# Designing a nanobody against a Bacillales HTH domain-containing protein

Target, an HTH domain-containing protein from Bacillales: MNTRQKDILNLLLSEPDDYLVVQDFADRVKCSEKTIRNDLKTIEDYLNQHSHAQLIRKPGLGVYLNIEDHERARLSRQLYTEHHAAKR

Starting nanobody, numbered sequentially along the chain: DVQLVESGGGLVNPGGSLRLSCAASGRTFSKSAMGWFRQAPGKEREFVVAINKFGIAADAVSLEGRFTISRDNAKNTVYLQINSLRPEDTAVYYCASRRYWLFSTLEDDSEYDYWGQGTLVTVSS

In silico complex, binder last:
Amino acid sequence: MNTRQKDILNLLLSEPDDYLVVQDFADRVKCSEKTIRNDLKTIEDYLNQHSHAQLIRKPGLGVYLNIEDHERARLSRQLYTEHHAAKR
Amino acid sequence: DVQLVESGGGLVNPGGSLRLSCAASGRTFSKSAMGWFRQAPGKEREFVVAINKFGIAADAVSLEGRFTISRDNAKNTVYLQINSLRPEDTAVYYCASRRYWLFSTLEDDSEYDYWGQGTLVTVSS
């Protein structure tokens, strides 16, 4: 995953109080809504390979990450390790 | 609705060490990412280190790992351990908080919502 995709997942891991619409992601990572929709597919594949977390999509409400607390912390550490390695 | 108060600054000798504390009040500390910034006289404020809610730390590459951040969520406190102090480390050190952990903006001080008043660290020359 590139830095933008890691930021999108980090935003979900930060425990938003509610569902996030695609524009919320686009505003914070400063890219198009089409890019966010494509990135969420990549993020969902990543989650399936590395966790039991589920990316929940509800029409009219947005996106929510269903994940246990211990997995949330573990994924946050994994993303940092991958990000630091990519900067080498 | 977050108040941040730094402490632990003072006059120190070169080569010494210092631990700064940042006490947070308000109800969102455990969900926040926390950072330390510093501003030397006549210079722009610069990023030192940040820590997310899970304890994962990221530091400024230019500071060569001499600065270690930690947090104690039970005490609502963030610490900055500064080792091998040099005269160029003389600055006002600020604690700051942000809601979300984004790699692309960690060093951007405009992305931090709440700030302490700062604590002065002076390294004798």

All structures and binding effects here, however plausible, are computed predictions rather than measurements.

## Round 1

Problem: What does A33L + A58S, in CDR1 and CDR2, do to the starting design?

Solution: The modelled interaction gets weaker. Position 33 makes no lasting target contact either way, and S58 rests against target Y80 as alanine does. The binder's W101 shifts its backbone hydrogen bond from target S14 to N10 and reaches Y80, but these changes do not clearly explain the loss.

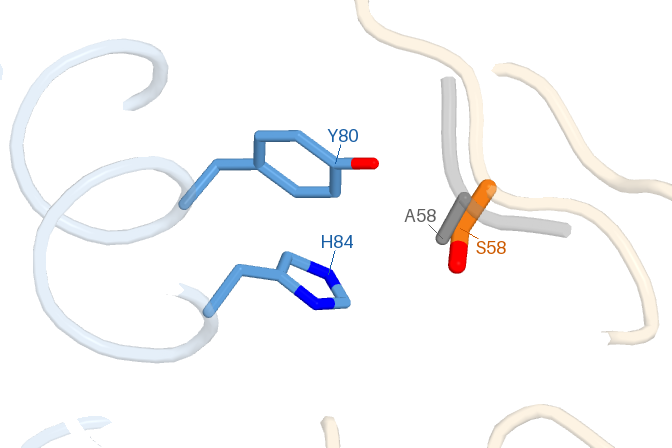
A58S beside target Y80 and H84, with the old side chain gray, the new one orange and target residues blue. Throughout, dashed lines are the polar contacts of just the one model drawn; some don't hold up in repeat predictions, and the text doesn't count them.

## Round 2

Problem: How does F103V + S104Y fare in CDR3?

Solution: It is predicted to weaken binding greatly, leaving no reliable pose. The original F103 lies against target K6, N10, L79, Y80 and H83, while S104 hydrogen-bonds to target D7. Valine may fill too little space, or tyrosine too much.

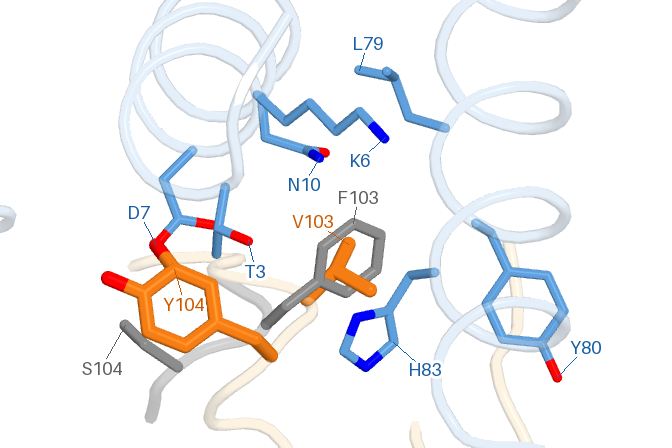
F103V + S104Y with target K6, D7, Y80 and H83.

## Round 3

Problem: What follows from F54V in CDR2?

Solution: Expected affinity falls sharply, and the model cannot place the binder confidently. F54 covers helical target residues R72, A73 and S76. A short, branched valine probably cannot span the same surface as the flat ring.

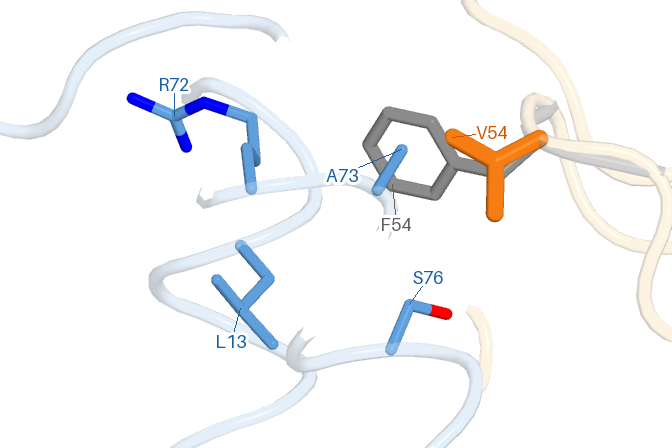
F54V, laid onto the earlier pose, with target R72, A73 and S76.

## Round 4

Problem: What happens with Y100S + F103N in CDR3?

Solution: The variant is predicted to bind far more weakly, and its pose is uncertain. Small polar groups replace both Y100, which leans on target S14 and R28, and the extensively packed F103. Lost aromatic surface is a likely cause, though neither mutation is isolated.

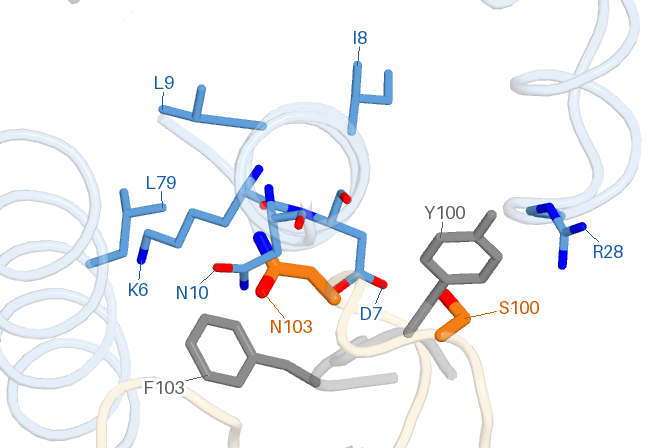
Y100S + F103N, laid onto the earlier pose, with target K6, N10, R28 and L79.

## Round 5

Problem: What is the effect of I56A in CDR2?

Solution: The modelled interaction gets much weaker. Isoleucine touches target R77 and Y80, whereas alanine reaches only R77, suggesting that nonpolar bulk against Y80 matters. Farther away, the salt bridge to target E15 passes from the binder's K53 to its R99.

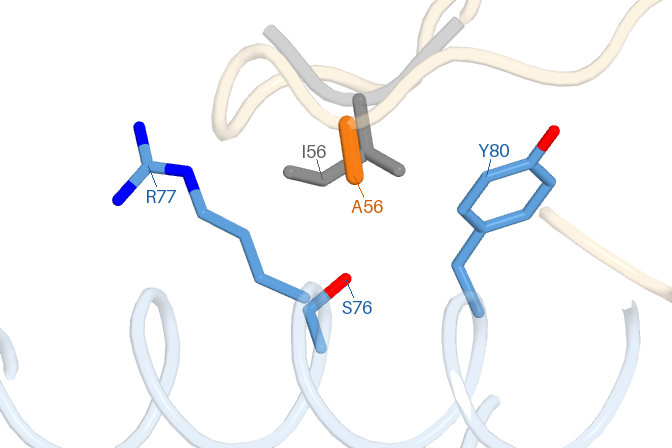
I56A with target S76, R77 and Y80.

## Round 6

Problem: How does the design respond to S104A in CDR3?

Solution: The mutation is expected to reduce affinity greatly, and no convincing pose emerges. S104 hydrogen-bonds to target D7 through both backbone and side chain. Alanine lacks only the hydroxyl, which points to a need for a donor facing this carboxylate.

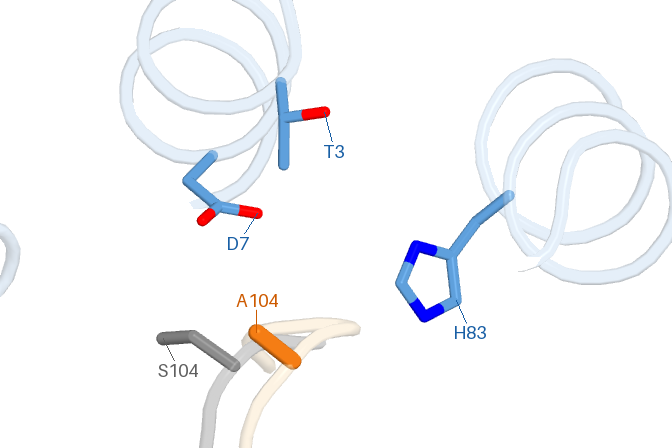
S104A with target T3, D7 and H83.

## Round 7

Problem: And what about S104T?

Solution: This is predicted to strengthen binding, and it becomes the working design. Threonine keeps the hydrogen bonds to target D7, while the binder's W101 loses its packing against target N10. The contacts do not explain the gain, though threonine's branching may steady the loop.

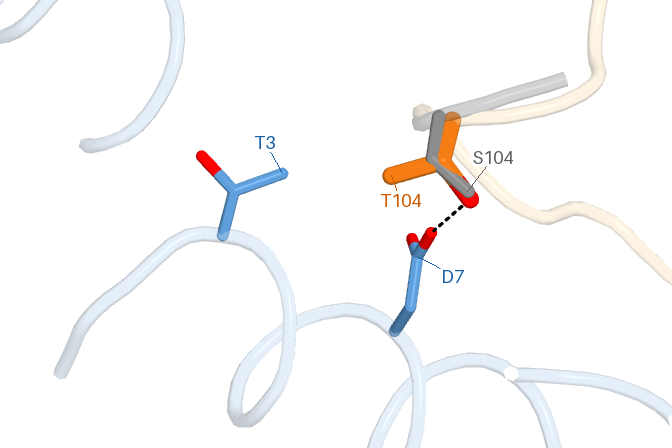
S104T with target T3 and D7.

## Round 8

Problem: What does N52T + F103W, in CDR2 and CDR3, bring?

Solution: Predicted binding is far weaker, with no dependable pose. Threonine may fail to reproduce the hydrogen bond from N52 to target S76, or tryptophan may be too large for the site F103 occupies.

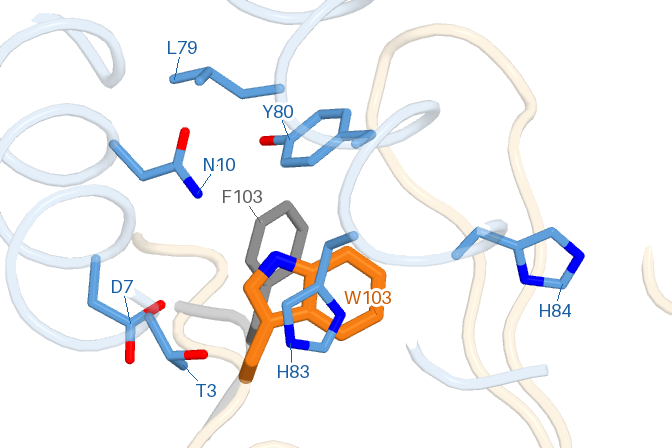
F103W with target D7, L79, Y80 and H83.

## Round 9

Problem: How does K53R + T104Y, in CDR2 and CDR3, compare with the working design?

Solution: It is expected to reduce affinity sharply. R53 only grazes target P16 and D17, giving up lysine's salt bridge to E15. Y104 lies against target T3 and D7 without threonine's hydrogen bonds. The binder's F54 also loses target S76, and its A57 loses a backbone hydrogen bond to Y80. Either mutation could be responsible.

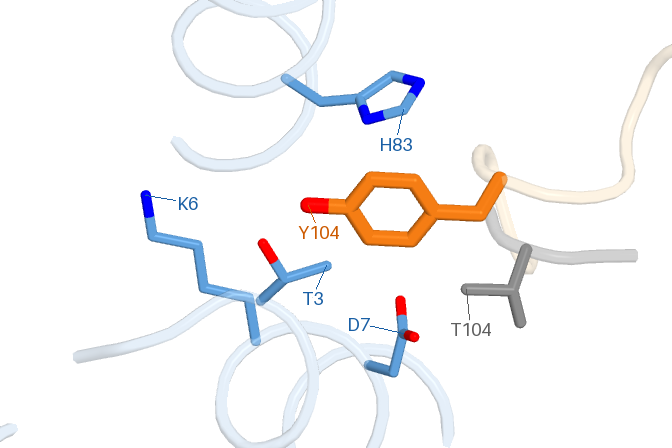
T104Y with target T3, K6, D7 and H83.

## Round 10

Problem: What does T104W do alone?

Solution: The modelled interaction becomes far weaker, and the binder's placement is unresolved. A bulky indole probably cannot fit where threonine's backbone and hydroxyl meet target D7.

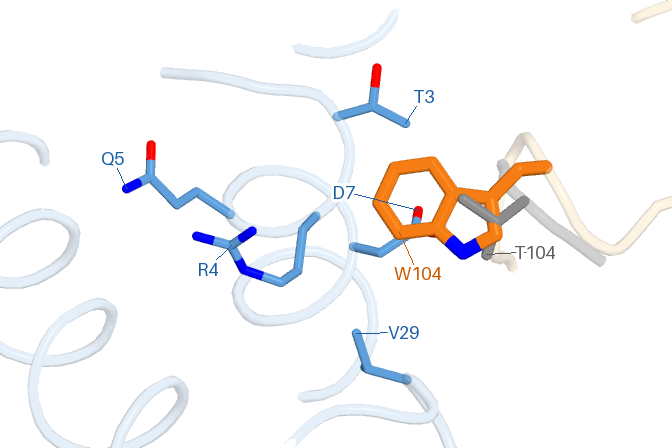
T104W, laid onto the earlier pose, with target T3, R4 and D7.

## Round 11

Problem: What comes of F54S + F103Y, in CDR2 and CDR3?

Solution: The pair is predicted to weaken binding severely, without a trustworthy pose. Serine removes the ring covering target R72, A73 and S76, which may be enough, given round 3. The extra hydroxyl at 103 cannot be judged separately.

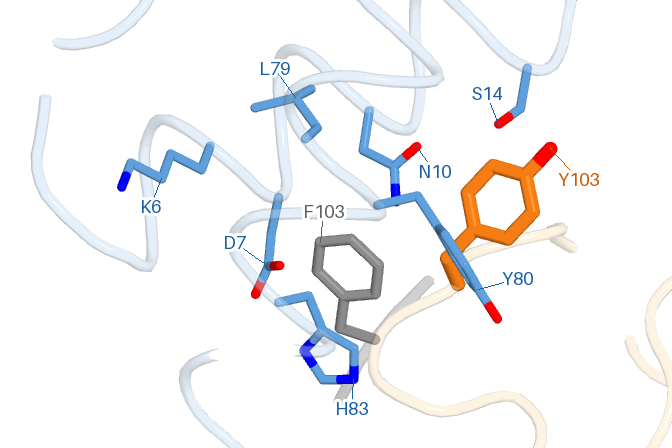
F103Y with target K6, L79, Y80 and H83.

## Round 12

Problem: How does K53E + I56V fare in CDR2?

Solution: The variant is predicted to bind more tightly, and both mutations enter the working design. With its charge reversed, position 53 trades a salt bridge to target E15 for one to target R72. Valine preserves isoleucine's packing against target S76, R77 and Y80.

CDR3 adjusts too: R99 leaves target D17 to form a salt bridge with E15, Y100 hydrogen-bonds to E15, and W101's backbone bonds to target N10. Better charge pairing may outweigh the loss of A57's hydrogen bond to target Y80, but neither mutation can be credited alone.

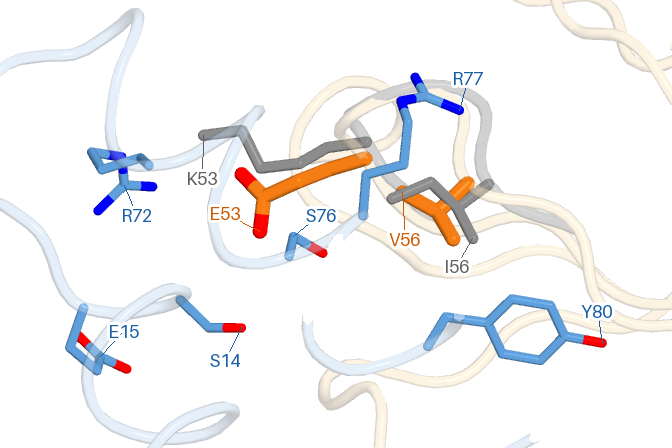
K53E + I56V with target E15, R72, S76, R77 and Y80.

## Round 13

Problem: What is the effect of V56S + R99S, in CDR2 and CDR3?

Solution: Expected affinity drops steeply. S56 keeps target Y80 but loses S76 and R77. S99 has no stable contact, whereas arginine engages target E15 and the backbone of S14. The binder's E53 and Y100 also lose their bonds to target R72 and E15, respectively, so both loops probably contribute.

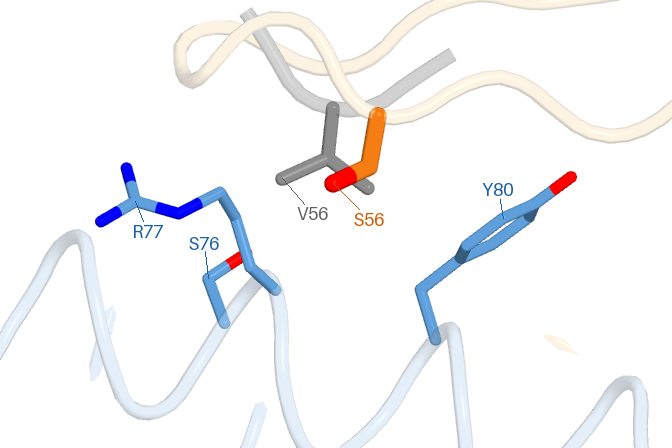
V56S with target S76, R77 and Y80.

## Round 14

Problem: What happens with F103I alone?

Solution: The modelled interaction gets weaker. Isoleucine retains target K6, Y80 and H83 and the backbone hydrogen bond to D7, but misses L79. The binder's W101 also loses its backbone bond to target N10. Hydrophobicity alone seems insufficient without the ring's reach.

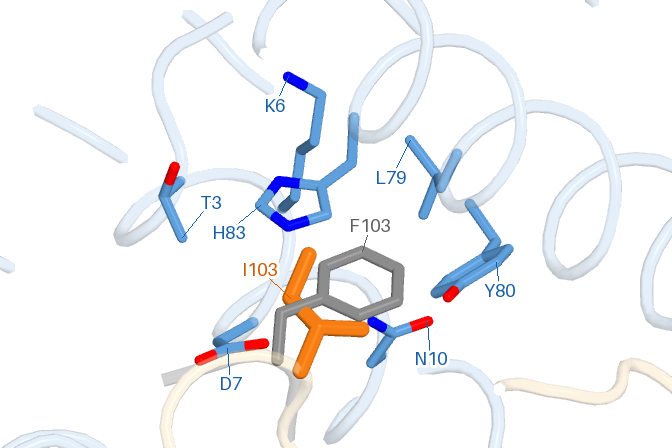
F103I with target K6, D7, L79, Y80 and H83.

## Round 15

Problem: What does Y100W + Y112W do in CDR3?

Solution: It is expected to enhance affinity, and both mutations join the working design. W100 lies against target L11, S14, E15 and R28 as tyrosine does, but without the hydrogen bond to E15. Position 112 has no lasting target contact before or after.

Elsewhere, the binder's K31 gains a salt bridge to target D17, W101 packs against N10, and E53 exchanges target R72 for a hydrogen bond to S14. The broader ring at 100 may help, but so might an indirect effect of W112.

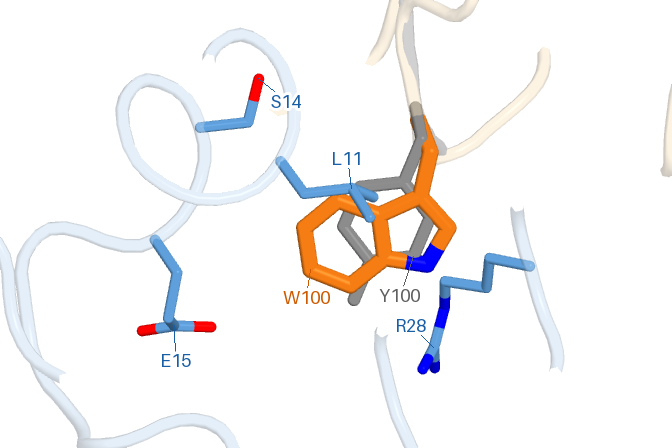
Y100W with target L11, S14, E15 and R28.

## Round 16

Problem: How does the design respond to L102N + F103Y in CDR3?

Solution: Far weaker binding is predicted, and no pose is credible. L102 nestles against target D7, L11 and R28, where polar asparagine may be a poor substitute. The hydroxyl of Y103 could also be difficult to bury.

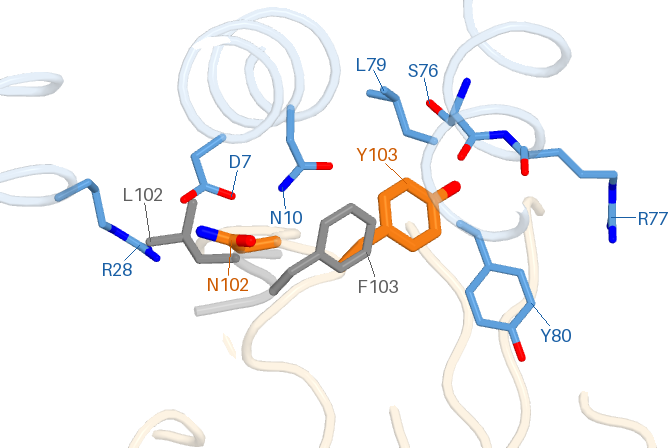
L102N + F103Y with target D7, R28, L79 and Y80.

## Round 17

Problem: What follows from E107D in CDR3?

Solution: Predicted binding is essentially unchanged, so the working design keeps E107. The shorter aspartate loses the salt bridge to target K87, and the binder's T104 loses its packing against target T3. Both contacts appear dispensable.

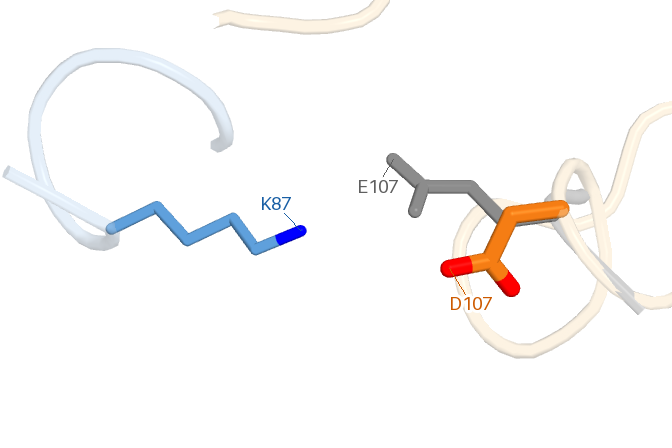
E107D with target K87.

## Round 18

Problem: What comes of A58F + T104Y, in CDR2 and CDR3?

Solution: The modelled interaction gets much weaker, with no settled pose. Phenylalanine may crowd target Y80, which A58 already touches. Tyrosine could also account for the result, since every variant with an aromatic residue at 104 fares poorly.

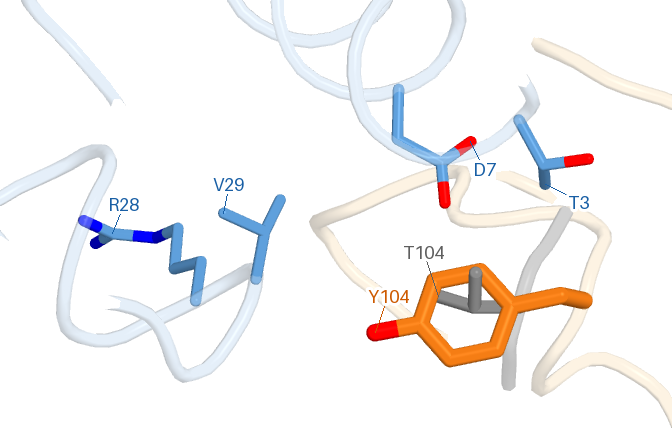
T104Y, laid onto the earlier pose, with target T3 and D7.

## Round 19

Problem: How does W100Y + T104Q fare in CDR3?

Solution: Expected affinity stays about the same, and the working design stands. Y100 exchanges packing on target E15 for a hydrogen bond. Q104 loses target T3 but keeps the hydrogen bonds to D7, and the binder's W101 stops packing against target N10. Both mutations seem tolerated, though their effects could offset each other.

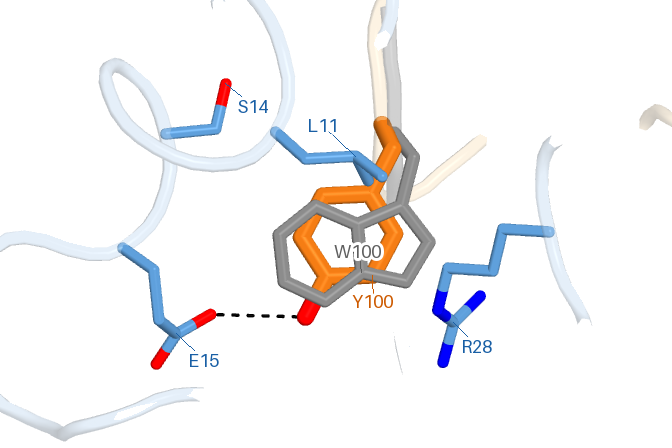
W100Y with target L11, S14, E15 and R28.

## The final design

The best design comes from round 15 and carries K53E + I56V + Y100W + S104T + Y112W. It has a confidently modelled interface and is predicted to bind far more tightly than the starting nanobody.

Final sequence: DVQLVESGGGLVNPGGSLRLSCAASGRTFSKSAMGWFRQAPGKEREFVVAINEFGVAADAVSLEGRFTISRDNAKNTVYLQINSLRPEDTAVYYCASRRWWLFTTLEDDSEWDYWGQGTLVTVSS

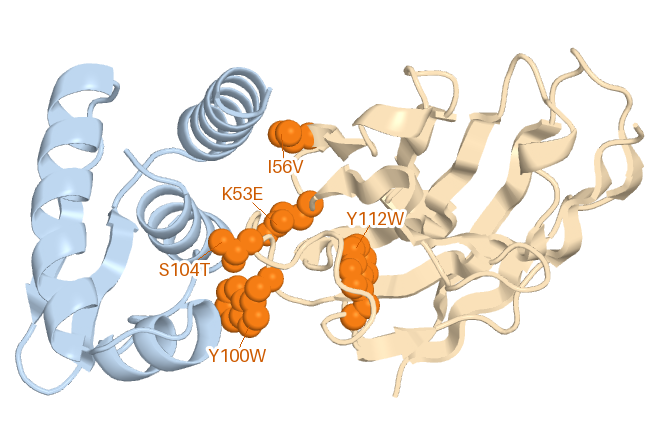
The final complex, with the target pale blue, the binder pale orange and side chains that differ from the start as orange spheres.

## What this target wants

In CDR3, the predictions favor phenylalanine at 103, against target K6, L79, Y80 and H83, and a nonaromatic hydrogen-bond donor at 104, facing target D7. Threonine outperforms serine there, and glutamine appears acceptable. The best design also has an aromatic residue at 100 and leucine at 102 against target L11 and R28, W101 beside N10, and arginine at 99 pairing with E15, though none is tested alone.

In CDR2, they favor phenylalanine at 54, over target R72, A73 and S76, and valine or isoleucine at 56, against R77 and Y80. Glutamate at 53 is favored together with V56, while N52, bonded to target S76, and the small A58 are worth retaining.

The predictions argue against shrinking F54, replacing F103, trimming position 56 to alanine, or giving position 104 either alanine or a bulky ring.